User: This nanobody is designed against a surface antigen domain-containing protein from Ramlibacter. How does it sit?

Target: MQPLAWTLLAGLGVACPLAWSQGVRSAQDTPLAMFDDEDIRLMQGAIQQALDSGQRVEWRNDKTRSRGTATPSPAATENCRNLAVENRHKSKVGNMKYQFCKVDGTWKAVS

Starting design: EVQLVESGGGLVQAGGSLRLSCVASGITLETKLLAWYRQPPGNERDWVATIFLVSKYYADSVKGRFTVSRDNAKNTLYLQMNSLEPEDTATYYCWDKINRIWGQGTLVTVSS

The two are predicted to dock like this:
């Protein structure tokens, strides 16, 4: 992982000087940051389907070696569902947790 | 036509605070992967913060001092900047990763 340039500013002999080039430098090291437009669309579709059905949904994009799951579970409030989202991009894994509640027929993330 | 317009930059003394705004038109920000970047004078654009749904991520250099947020009713992305340091001097840009749209930027100058 090489967008760790920010750790250089601690002045403690950081070993990542090679990332300095003209342009935009990414410092995020998460699957979400590496997802292309199709990955994002697939993930968002899986989230919607999981919330609607109450069942676990998987998605995969072999072009980018990306995949993920959306796993709903009951929340304390009846119009809400908890959602565990696992994302993978190549060897990197990221996990997010949400609570969604249905507001006027639409699922909205509340936490 | 999709546009992102930043505002709220200015001149502030070290230790001060500013809130940047990024107002969107032509798209709805609620479900977008949005980020703040900054470009210090003579340097590359560096990532500052990202928001997706309620998930928020920060560069180590701003963690604890900056807060990203979104007001869905106003279709506006915010960056609250506290305890500003001269090293925070930069042009700040909002970014929509999915549509690959940058704003025009807003300049923040932090004097010692």

Reply: All structures and binding outcomes here are computed, and none comes from an experiment. Numbering is sequential along each chain, without an antibody scheme.

In CDR2, F52 rests against target L32, M43 and M96, while L53, V54 and S55 gather around target strand residue Y98. CDR1's E30 forms a salt bridge with target K108, CDR3 meets helical A33 and I40, and the framework lies along target G23 to Q28.

User: What does the first step do, with F52M in CDR2 and I98V in CDR3?

Reply: Predicted binding is greatly reduced. The ring against target L32, M43 and M96 becomes a flexible chain, and the side chain on target I40 shortens. No reliable pose emerges, so new contacts are unknown.

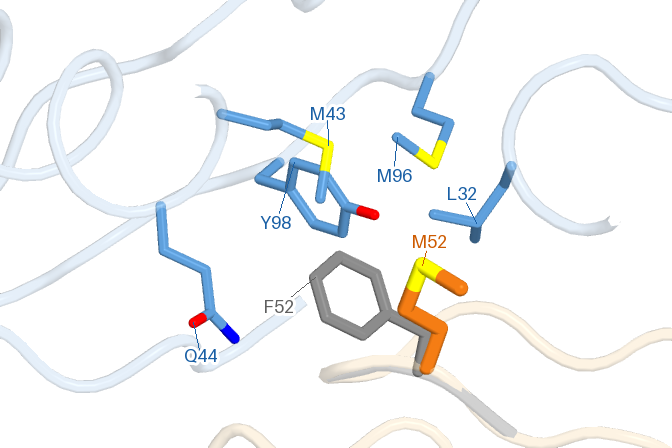
F52M overlaid on the earlier pose near target L32, M43 and M96, with the old side chain gray, the new orange and target residues blue. Dashes in these pictures mark polar contacts in a single prediction; the description keeps to bonds found in a majority of the models.

User: And F52Y with S55Y, both in CDR2?

Reply: The pair is predicted to be very damaging, leaving no trustworthy pose. A hydroxyl may suit F52's nonpolar surroundings poorly, or tyrosine may be too bulky where serine hydrogen-bonded to target Y98.

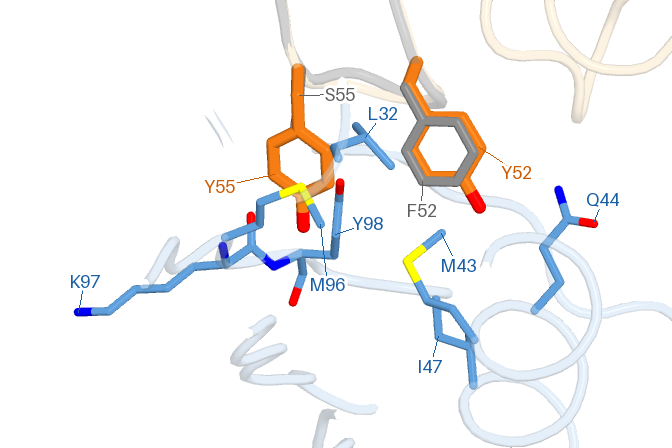
F52Y and S55Y overlaid on the earlier pose near target L32, M43 and Y98.

User: What about V54P in CDR2 with K97H in CDR3?

Reply: Predicted binding is sharply reduced, and the placement is uncertain. Proline could distort the loop beside target Y98, A109 and S111, while histidine may miss lysine's hydrogen bond to the target A33 backbone.

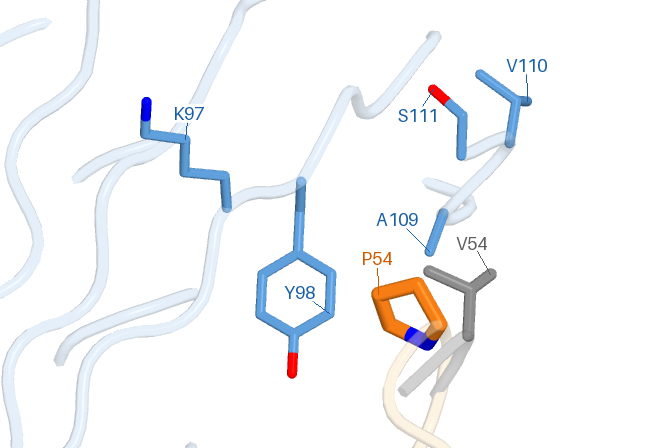
V54P overlaid on the earlier pose near target Y98, A109 and S111.

User: L33V in CDR1 with L53Y in CDR2?

Reply: Predicted binding is improved, and this becomes the current lead. V33 keeps target L32 and adds I40. Where leucine met only target Y98, Y53 also reaches F100 and A109, suggesting that a broad ring suits this strand surface.

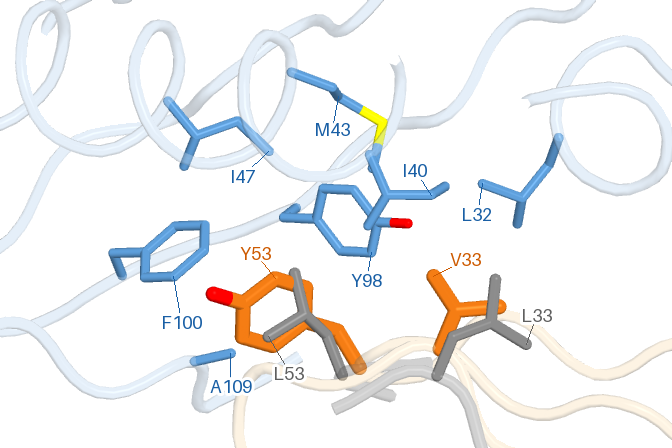
L33V and L53Y with target L32, I40, Y98 and F100.

User: How do T50P and S55D fare in CDR2?

Reply: They are predicted to be highly damaging. Proline loses threonine's hydrogen bond to target Q28. D55 keeps its bond to target Y98 and gains a salt bridge with R25, but the pose shifts and F52 leaves target I47 and M96.

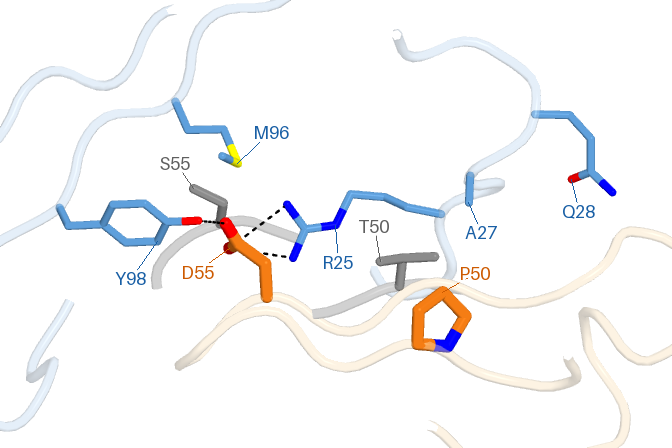
T50P and S55D with target R25, Q28 and Y98.

User: K32Y in CDR1 with K97W in CDR3?

Reply: Predicted binding is heavily reduced, with no dependable pose. K32 only grazed target Q44, but K97 hydrogen-bonded to the backbone of target L32, A33 and F35, which a rigid tryptophan probably cannot reproduce.

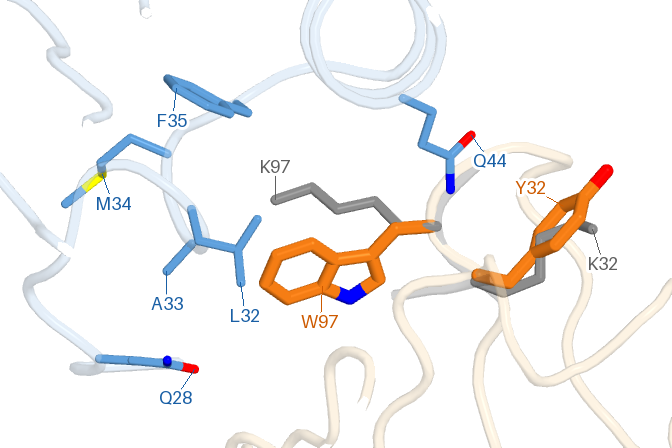
K32Y and K97W overlaid on the earlier pose near target A33, F35 and Q44.

User: T31D in CDR1 with Y57F in CDR2?

Reply: This step is predicted to be strongly advantageous and gives the new current lead. D31 retains the backbone hydrogen bond to target Q44. Without the hydroxyl, ring 57 moves from target Q28 to T30, L32 and M96, a more hydrophobic setting. F52 also gains a backbone hydrogen bond to target Y98. Neither substitution can be credited alone.

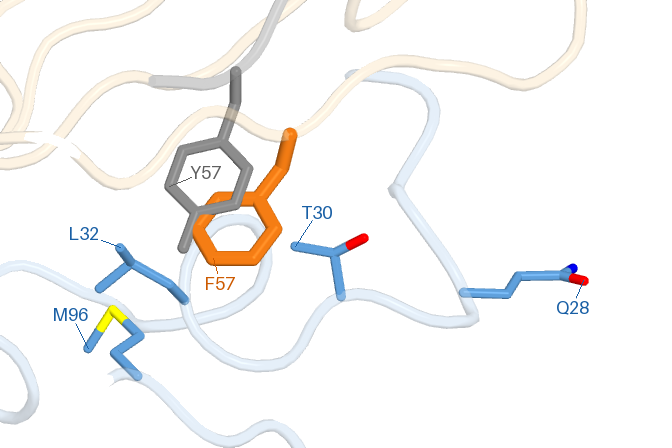
Y57F with target Q28, T30, L32 and M96.

User: F52Q and V54R in CDR2, plus R100K in CDR3?

Reply: Predicted binding is much reduced, and no credible pose results. Polar groups replace F52, in its largely hydrophobic pocket, and V54, beside target Y98. The arginine paired with target D37 changes too, so the cause is unresolved.

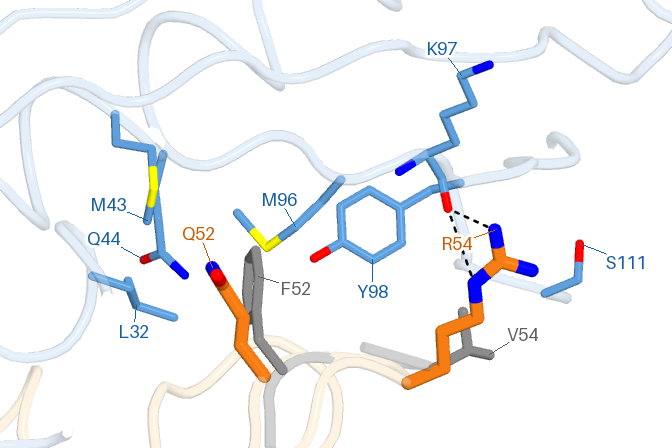
F52Q and V54R with target L32, M43, Y98 and S111.

User: V33L in CDR1 with Y53F in CDR2?

Reply: Together they are predicted to be severely damaging. L33 loses target I40 and the pose shifts, although F53 keeps tyrosine's three partners. Either leucine's extra bulk or the missing hydroxyl could be responsible.

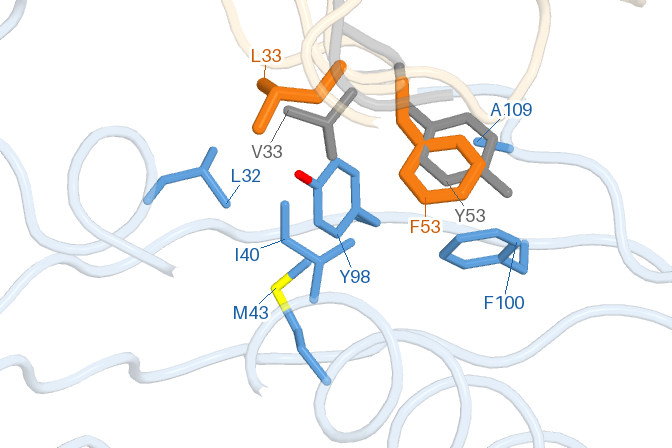
V33L and Y53F with target L32, I40, Y98 and F100.

User: D31G in CDR1 with F57L in CDR2?

Reply: Predicted binding is greatly reduced. Glycine preserves the backbone bond to target Q44 but may loosen the loop. L57 no longer reaches target M96, and F52 loses its bond to target Y98.

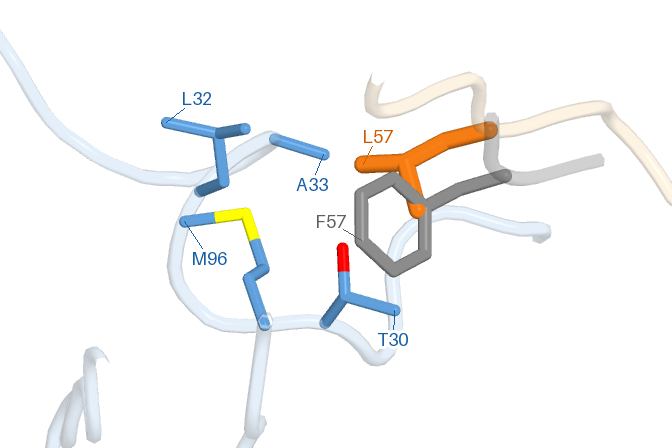
F57L with target T30, L32 and M96.

User: What about T50Y, V54T and F57Y, all in CDR2?

Reply: The trio is predicted to be damaging. Position 50 trades target L32 for A33, and Y57 swings back to Q28. T54 hydrogen-bonds to the target S111 backbone but leaves Y98. Thinner coverage of target L32 may explain the result.

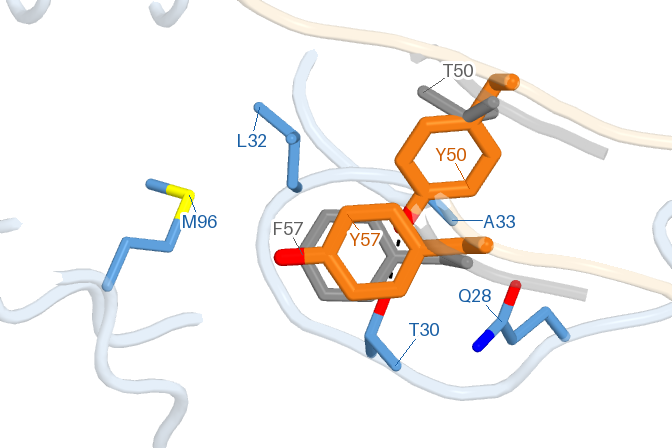
T50Y and F57Y with target Q28, L32 and A33.

User: F57I in CDR2 with I98Y in CDR3?

Reply: Predicted binding is reduced. Like leucine, I57 falls short of target M96, and F52's backbone bond disappears again. The binder's new Y98 keeps target I40 and R41 but loses D37.

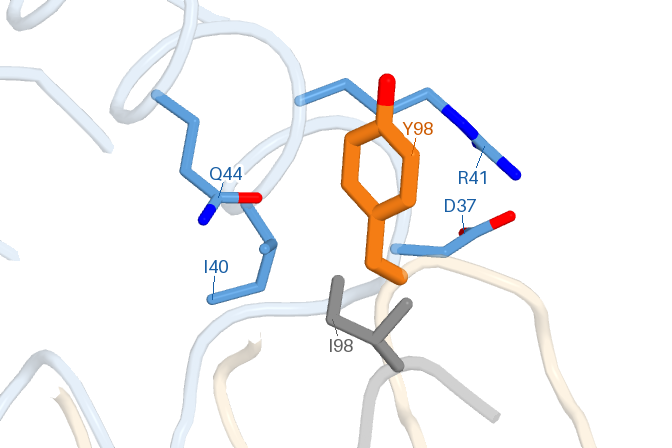
I98Y with target D37, I40 and R41.

User: E30K in CDR1 with F57Y in CDR2?

Reply: This is predicted to be very damaging. Reversing the charge breaks the salt bridge with target K108, leaving K30 just brushing target T106. The pose shifts, and Y57 exchanges target T30, L32 and M96 for Q28.

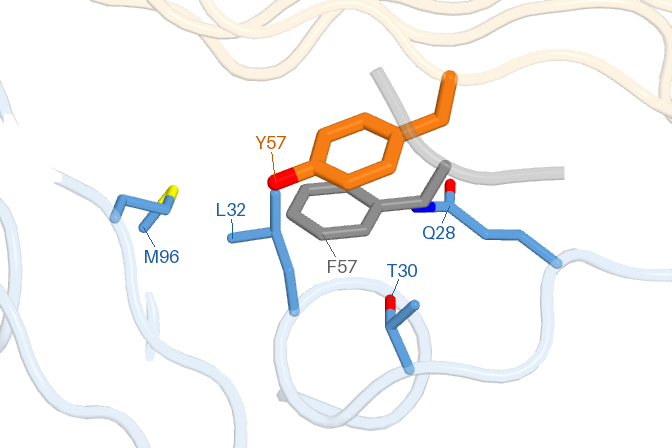
F57Y with target Q28, T30, L32 and M96.

User: V54G and F57Y in CDR2, with K97Q in CDR3?

Reply: Predicted binding is essentially unchanged, so the current lead stays. G54 gives up most of valine's contact, while Q97 still hydrogen-bonds to the target backbone, at L32 and F35. Here Y57 stays on target T30 and M96, suggesting that the ring's placement matters more than its hydroxyl.

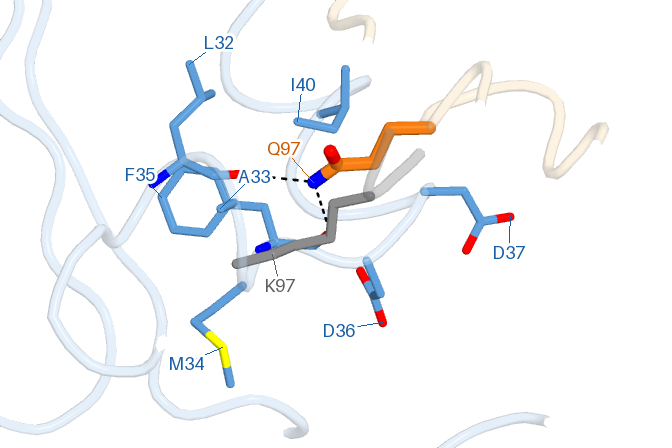
K97Q with target L32, F35 and I40.

User: K32T in CDR1, with K97R and I98T in CDR3?

Reply: These substitutions are predicted to be advantageous and are carried forward. T32, like lysine, scarcely meets target Q44. R97 keeps the backbone bond to target F35 and adds a salt bridge with D37. T98 leaves target D37, I40 and R41 to hydrogen-bond with Q44. These polar pairings plausibly help, though none is isolated.

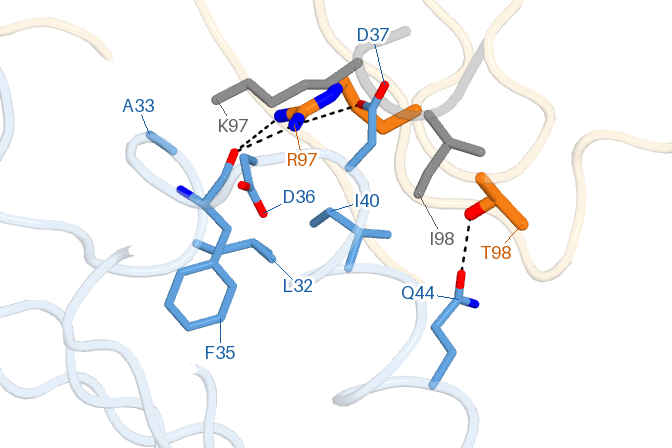
K97R and I98T with target F35, D37 and Q44.

User: T50L with V54L in CDR2?

Reply: The pair is predicted to be tolerated, without displacing the current lead. L50 adds target A33 to L32, while L54 keeps target S111 but loses Y98. Binder V33 and F57 slip off target L32, so gains and losses may cancel.

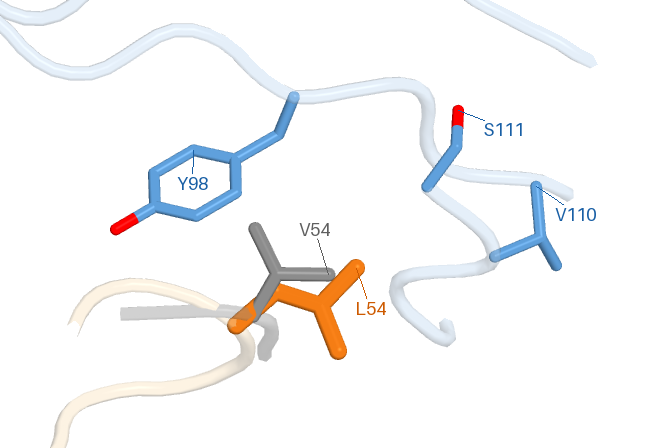
V54L with target Y98 and S111.

User: D31Y in CDR1 with S55H in CDR2?

Reply: Predicted binding is sharply reduced, with no reliable pose. D31 bonded through backbone to target Q44, and S55 sat against target M96 and Y98. Either ring may crowd its site.

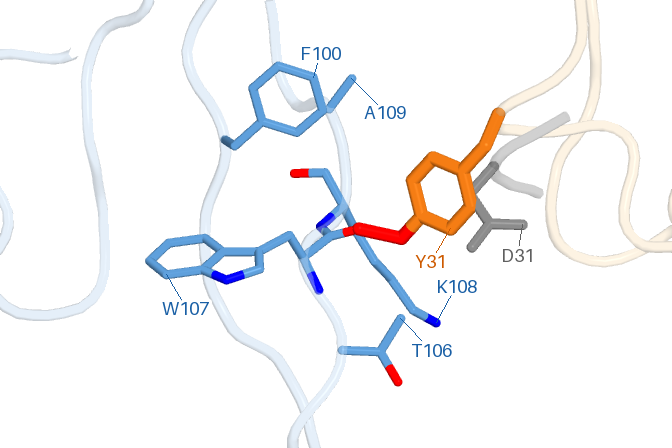
D31Y with target F100, K108 and A109.

User: Which design is best overall, and what does this target want?

Reply: The best carries T31D, K32T, L33V, L53Y, Y57F, K97R and I98T. Its predicted binding is greatly improved over the start, with a confidently modelled interface.

Final design: EVQLVESGGGLVQAGGSLRLSCVASGITLEDTVLAWYRQPPGNERDWVATIFYVSKFYADSVKGRFTVSRDNAKNTLYLQMNSLEPEDTATYYCWDRTNRIWGQGTLVTVSS

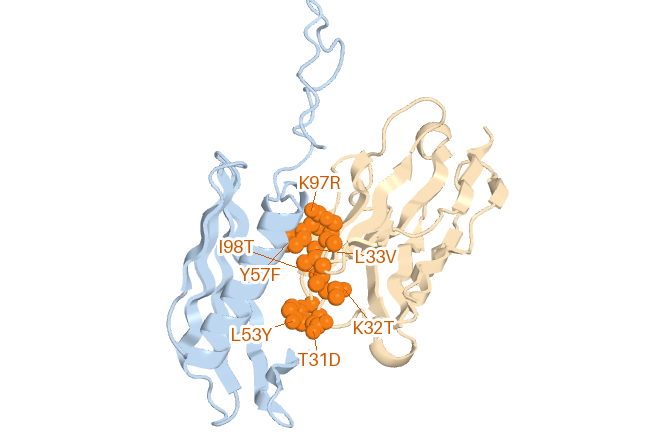
The final complex, with the target pale blue, the binder pale orange and side chains that differ from the start as orange spheres.

The predictions favor an aromatic CDR2: F52 against target L32, M43, I47 and M96, Y53 over target Y98, F100 and A109, and F57 on target T30, L32 and M96. Compact V33 and small, hydrogen-bonding S55 complete this core. In CDR3, they favor arginines at 97 and 100 facing acidic target D37, and T98 bonding to target Q44. Binder positions 50 and 54 allow some variation.

Changes to avoid include replacing F52, prolines in CDR2, rings at 55 or 97, aliphatic side chains at 57 and a positive charge at 30. Each appears only alongside other substitutions, so these cautions remain inferences.